The target is a bacterial type II toxin-antitoxin system HicA family toxin.

Target sequence: MGDEYLLARMMRSKAGWGQADLERLYLSFGFDKREGGKHSVYVHPADPRQLRATVARHTSLPTGYVQTAIRLIRLLKEIQSESDP

Starting nanobody, numbered sequentially rather than by an antibody scheme: EVQLLESGGGEVQPGGSLRLSCAASGFTFSSASMSWYRQAPGKQREWVSIIGNGITINYAESVKGRFTISRDNAKNTLYLQMSSLRAEDTAVYYCARIRVLGANKANFKIEYYWGQGTLVTVKP

Computed backbone of the complex, before any changes:
Amino acid sequence: MGDEYLLARMMRSKAGWGQADLERLYLSFGFDKREGGKHSVYVHPADPRQLRATVARHTSLPTGYVQTAIRLIRLLKEIQSESDP
Amino acid sequence: EVQLLESGGGEVQPGGSLRLSCAASGFTFSSASMSWYRQAPGKQREWVSIIGNGITINYAESVKGRFTISRDNAKNTLYLQMSSLRAEDTAVYYCARIRVLGANKANFKIEYYWGQGTLVTVKP
Repeated sequence: MGDEYLLARMMRSKAGWGQADLERLYLSFGFDKREGGKHSVYVHPADPRQLRATVARHTSLPTGYVQTAIRLIRLLKEIQSESDP
Repeated sequence: EVQLLESGGGEVQPGGSLRLSCAASGFTFSSASMSWYRQAPGKQREWVSIIGNGITINYAESVKGRFTISRDNAKNTLYLQMSSLRAEDTAVYYCARIRVLGANKANFKIEYYWGQGTLVTVKP
């Protein structure tokens, strides 16, 4: 569905990723990009308030940005996984 | 039918604590993502926190470090532990169930189910 290979790589190692990597990840999972000043903002239409991240425009990011992306994608998958009989 | 019944609201002094509960029925609670929202007088309803059907949790920035969401699937109950309360936290708090319908990422449909709310008043 999204880029599961990229997600798995980030889960194995959270260092060495930049804004372009996170953008590719977020967009692959259906997030929309919105422009900010020094930051890019990614929101998912399934819940734009709960599934929202701001990412600094750098080629190498602190690992917290990657941790946030992993957390939001897990949450998205949990929201999507509820089956209704 | 989905039923969500909030309780635990009340009056509290600044810096105080409250624990909100939401009793859920009419659906498989353990499979659902659950959220808290709040609405202050004259304001739009705002998101507070979400807990997924696994362990994934997220908070609004305004409540991070002060509020803790949790769930007890055996009791079909969602909780919000609020601490370090401030006047700006005064609001009606709503328990919410979120359903995402449609398998297609481009065509999500979102249904929200709301409780009746419980009032939290932080005295000046």

All structures and binding outcomes described here are computed predictions, not measurements.

The first mutant carries N53Y in CDR2 and is predicted to be a worse binder than the starting design. The binder's N53 hydrogen-bonds to target S81, whereas with tyrosine the complex cannot be modelled reliably. A large aromatic ring may be a poor substitute for a compact, neutral amide at this polar contact.

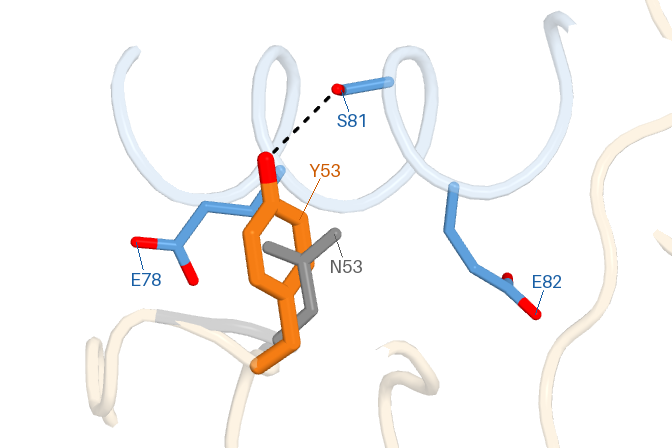
N53Y beside target E78, S81 and E82, with the old side chain in gray, the new one in orange and target residues in blue. Dashes in these pictures mark polar contacts in a single prediction; the text counts only contacts that most of the models share.

The R99N mutant is also expected to bind less well than the starting design. In CDR3, R99 forms a salt bridge with target D84. Asparagine has neither the charge nor the reach of arginine, which plausibly explains the loss, although the mutant gives no dependable structure to inspect.

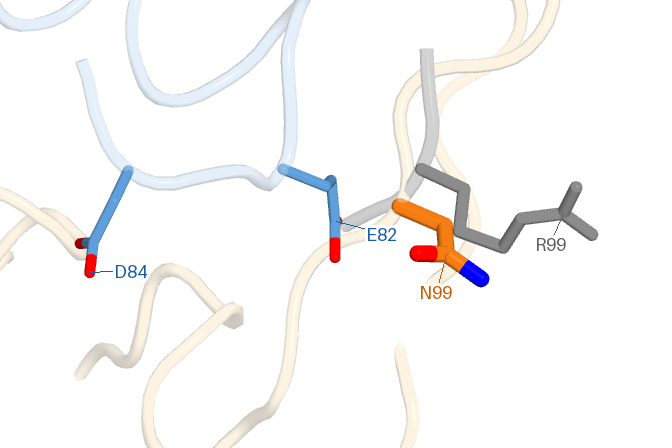
R99N with target E82 and D84.

For S33E, in CDR1, we would expect far weaker binding than the starting design's. The serine only grazes target E78, I79 and E82, and no clear binding mode emerges with glutamate. A longer side chain probably fits badly here, and this one also brings negative charge toward the target's acids.

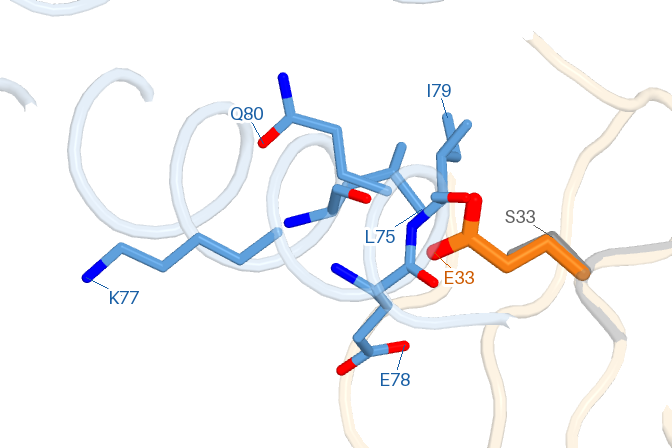
S33E laid onto the earlier design's pose, with target L75, K77, E78, I79 and Q80.

The predicted effect of K105W, in CDR3, is a wash. The lysine has no lasting contact with the target, while the tryptophan rests against target M1, F29 and Q80. That added packing brings no evident benefit, and the edit is not kept.

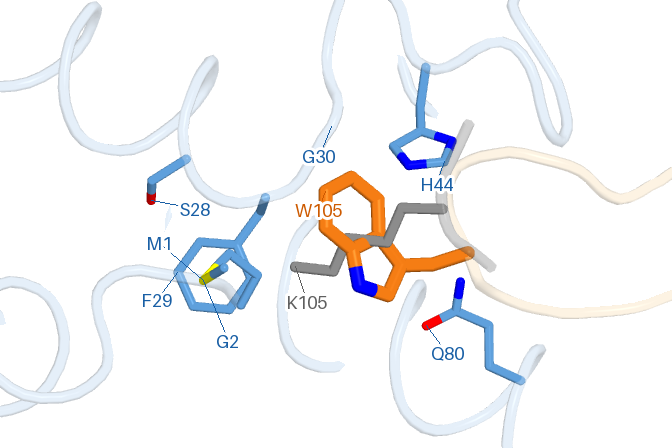
K105W with target M1, G2, S28, F29, G30, H44 and Q80.

G54D, in CDR2, gives what is predicted to be a far worse binder. The glycine backbone hydrogen-bonds to target E78, and the aspartate mutant cannot be placed on the target with any certainty. A carboxylate so near E78 is likely to be repelled, and any side chain may strain a turn that relies on glycine's flexibility.

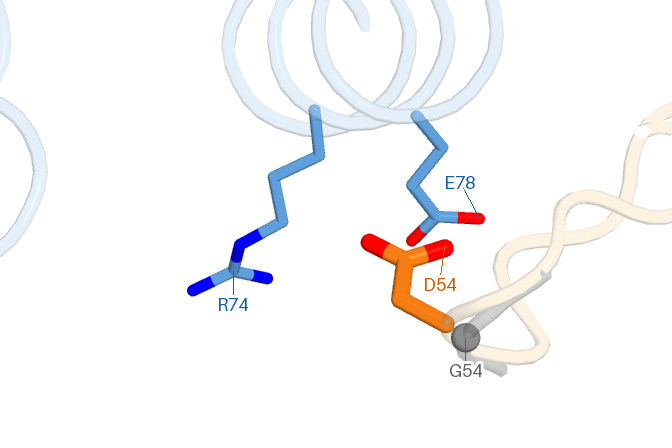
G54D superimposed on the earlier design's pose, with target R74 and E78.

The G52K mutant binds far worse than the starting design, according to the prediction. G52 of CDR2 lies in light contact with target L75 and E78, and the lysine version yields no trustworthy complex. Although a positive charge might seem to suit E78, there is probably no room for the side chain that carries it.

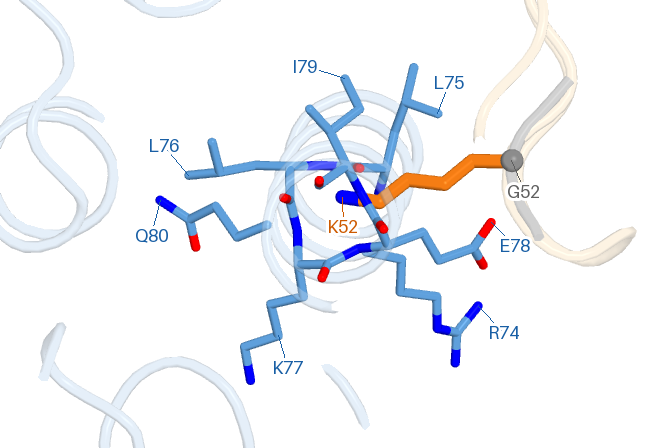
G52K laid onto the earlier design's pose, with target residues R74 through Q80.

For I55G, we would expect stronger binding than the starting design's. The isoleucine, in CDR2, merely brushes target E78. Glycine makes a backbone hydrogen bond to that residue, and the binder's N53 now packs against it too. Removing a branched, hydrophobic side chain may let the loop settle more closely around the glutamate. I55G is carried forward.

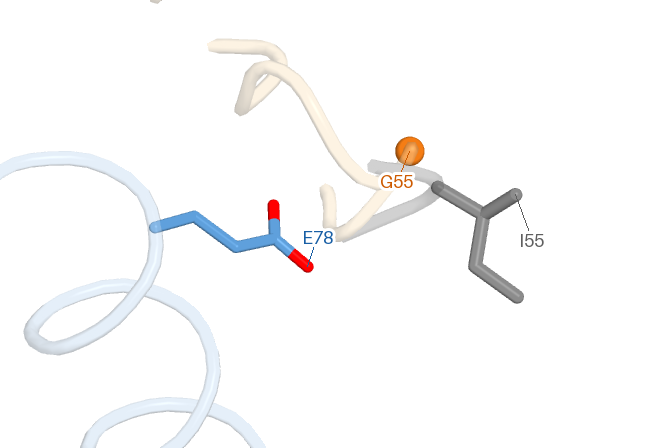
I55G with target E78.

Adding I57Q in CDR2 and I98N in CDR3 together is a predicted improvement on the best design so far. Position 57 keeps its backbone hydrogen bond to target R71. Position 98 stays at the margin, skimming target Q50 and E82 as isoleucine and D47 and Q50 as asparagine. Elsewhere, the binder's S33 gains a backbone hydrogen bond to target E82. Each edit exchanges a hydrophobic group for an amide, but their contributions cannot be separated, and both are kept.

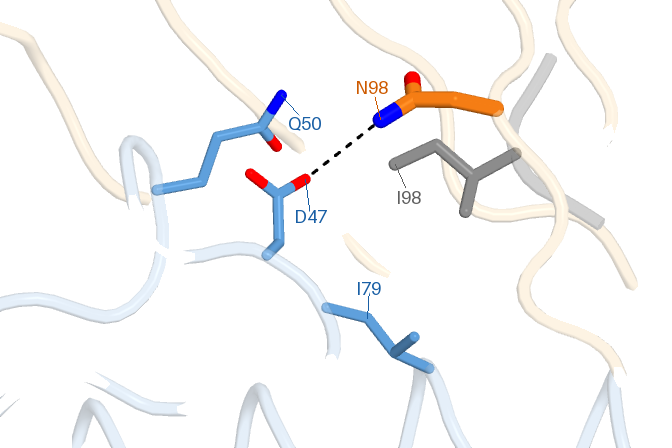
I98N with target D47, Q50 and I79.

G54D, now made on the design carrying I55G, I57Q and I98N, again gives a far worse predicted binder. G54 still makes its backbone hydrogen bond to target E78, and aspartate again leaves the binding mode unresolved. The neighbouring glycine at position 55 apparently does not make the acid tolerable.

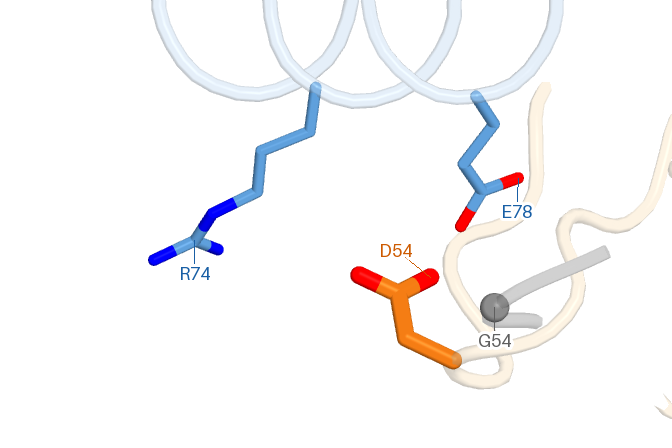
G54D with target R74 and E78.

The N53D mutant is predicted to bind far worse than the best design so far. Here N53 packs against target E78 and hydrogen-bonds to its backbone and to target S81. Aspartate preserves the S81 bond but sets a negative charge beside E78. The binder shifts, losing the backbone hydrogen bonds from its S33 to target E82 and from its G55 to target E78. Because aspartate and asparagine are nearly the same shape, charge is the likely cause. Taken with N53Y, this suggests that the position needs a residue both compact and neutral.

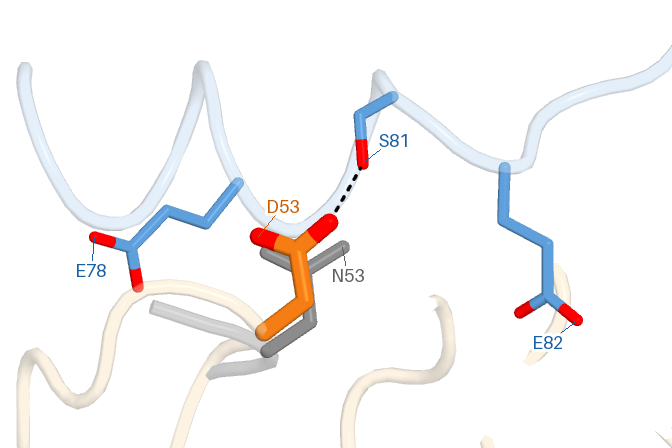
N53D with target E78, S81 and E82.

For K105R, we would expect binding on par with the best design so far. In this model, either residue packs against target G30 and P45 and hydrogen-bonds to the G30 backbone, but only lysine forms a salt bridge with target D32. That bridge seems to contribute little. The lysine stays.

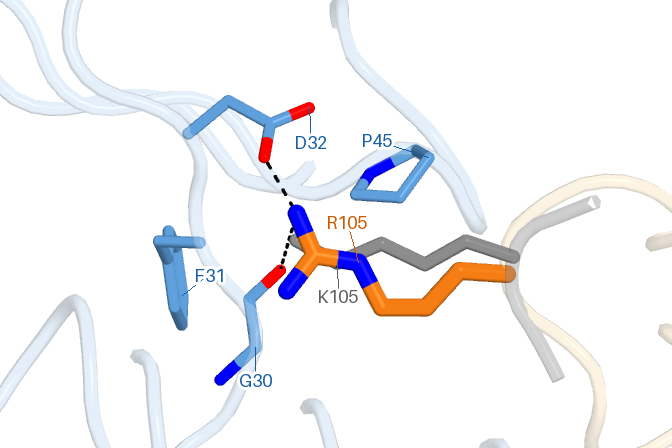
K105R with target G30, F31, D32 and P45.

A32K, in the binder's CDR1, is a computed improvement. Alanine scarcely reaches target E82, whereas lysine hydrogen-bonds to the backbone of target S83 and forms a salt bridge with D84. The binder's S33 and N53 gain hydrogen bonds to target E82, and N53 adds a backbone bond to E78. In exchange, the binder gives up the G55 bond to target E78, the R97 salt bridge with E82 and the packing of V100 against I79. A long, positive side chain plausibly suits the target's acidic tail, and A32K joins the retained edits.

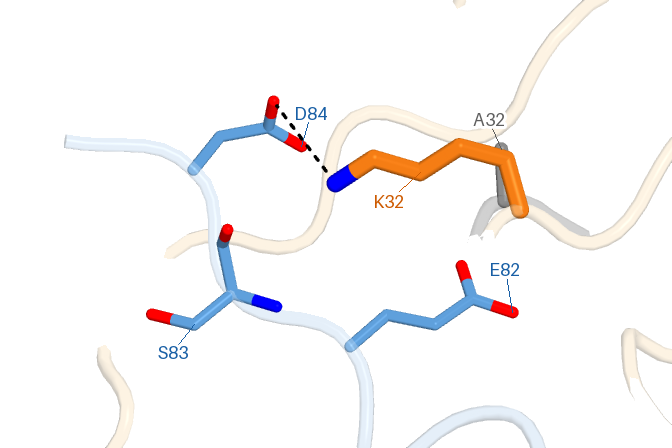
A32K with target E82, S83 and D84.

Y112V, in CDR3, is predicted to make a worse binder than the best design so far. The tyrosine hydrogen-bonds to target D47 and Q50, while valine holds no consistent contact. New contacts appear from the binder's W47, N58 and I110 to target Q50, L72 and D47, respectively, but its N53 loses bonds to E78 and E82 and its R99 stops packing against D84. Valine presumably lacks both the length and the hydroxyl needed to engage this polar loop.

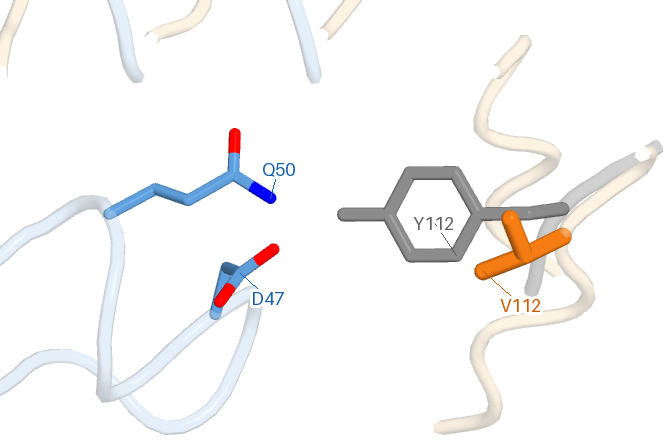
Y112V with target D47 and Q50.

The T56Q mutant is modelled as binding far worse. T56, in CDR2, lies against R71, R74 and L75 of the target helix and hydrogen-bonds to E78 through both backbone and side chain. Glutamine packs against all these residues but loses the hydrogen bonds. Elsewhere, the binder's W47 replaces its Y37 as a hydrogen-bond partner of target Q50, and its K64 no longer sits near the like charge of target R71. The likeliest reading is that threonine's short side chain holds a hydroxyl just where E78 can use it.

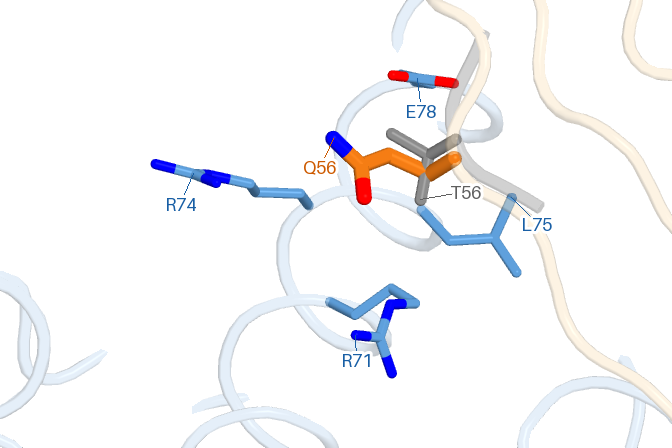
T56Q with target R71, R74, L75 and E78.

For K105R, repeated with A32K in place, we would expect binding about equal to that of the best design so far. This time neither lysine nor arginine touches the target consistently. The binder's V100 gains packing against target S83, and its F108 loses packing against I79. Contacts at position 105 vary from model to model, which suggests a mobile, peripheral residue. The edit is not adopted.

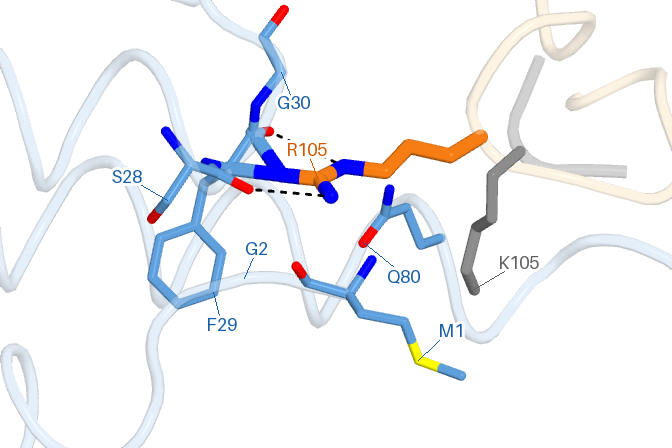
K105R with target M1, G2, S28, F29, G30 and Q80.

S33K is a predicted impairment. The serine hydrogen-bonds to target E82 through its backbone and side chain. Lysine forms a salt bridge with target E78, hydrogen-bonds to S81 and to the backbones of E78 and E82, and lies along E82, S83 and D84. However, the binder moves. Its K32 trades the salt bridge with target D84 for one with E82, its Y37 touches Q50 without a hydrogen bond, and its W47 comes away from R49, although its S31 gains a backbone bond to S83. Since glutamate also fares badly here, the position seems to need a small residue, and good local contacts may not repay a disturbed interface.

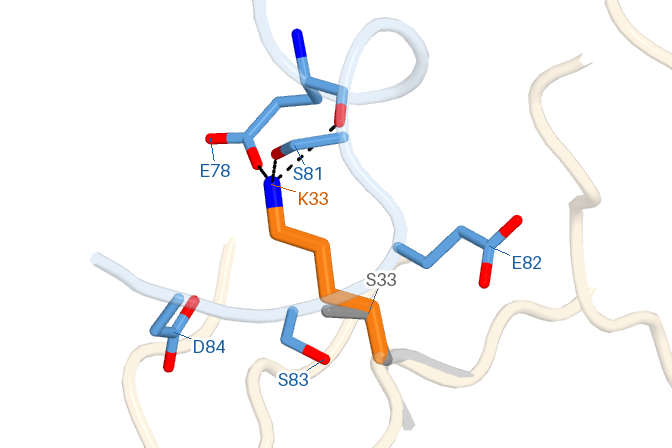
S33K with the old binder laid onto the new pose, showing target E78, S81, E82, S83 and D84.

I50W, in CDR2, is expected to make a far worse binder than the best design so far. The binder's I50 nestles against target Q50 and L75, and with tryptophan no convincing complex is obtained. The indole ring is probably too large for the space that isoleucine fills.

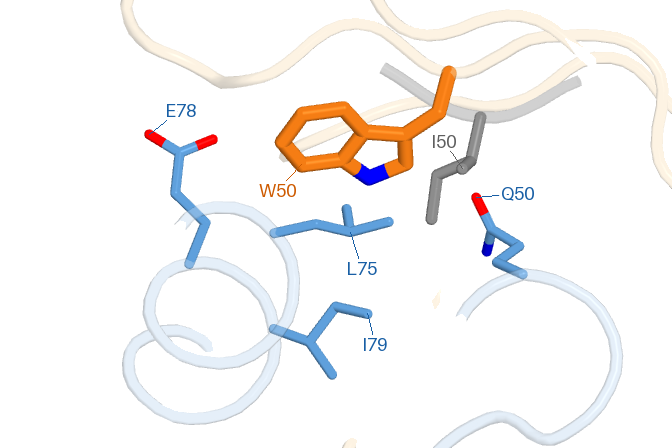
I50W with target Q50, L75, E78 and I79.

The best design overall carries A32K, I55G, I57Q and I98N, and is predicted to bind far better than the starting design, with a confidently modelled interface.

Final sequence: EVQLLESGGGEVQPGGSLRLSCAASGFTFSSKSMSWYRQAPGKQREWVSIIGNGGTQNYAESVKGRFTISRDNAKNTLYLQMSSLRAEDTAVYYCARNRVLGANKANFKIEYYWGQGTLVTVKP

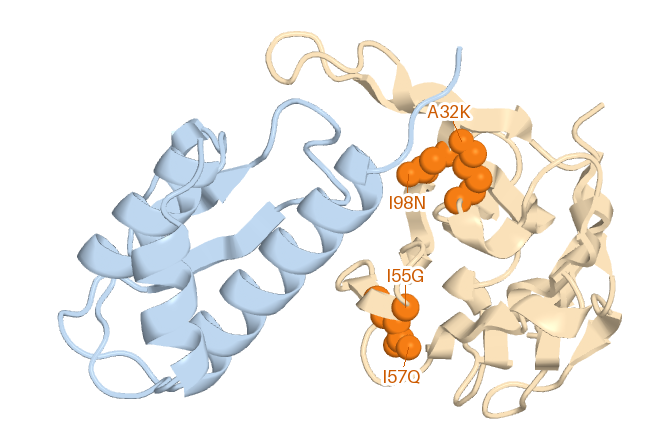
The whole final complex, with the target in pale blue, the binder in pale orange and the side chains that differ from the start as orange spheres.

The predictions favor a binder that surrounds target E78 with small, neutral hydrogen-bonding groups. In CDR2, that means asparagine at 53, threonine at 56 and glycine at 52, 54 and 55, with a medium-sized hydrophobic residue at 50 against target L75. The binder's Q57 backbone and N58 bond to target R71, although Q57 is supported as an edit only together with N98. Along the target's acidic tail, the preferred arrangement is a small serine at binder position 33 for E82 and a lysine at 32, which joins the binder's R97 in pairing with D84.

At the target loop bearing D47 and Q50, the predictions favor a tyrosine at binder position 112, accompanied in the model by framework residues Y37 and W47. The binder's F108 and I110 supply hydrophobic packing around target A46 and I79, though no mutant tests them. Position 105 is indifferent among lysine, arginine and tryptophan. The changes to avoid in the binder are acids at 33, 53 or 54, longer or bulkier side chains at 33, 50, 52, 53 or 56, and shortening of R99 or Y112. Positive charge appears to help against this acidic surface only where the side chain has room to fit.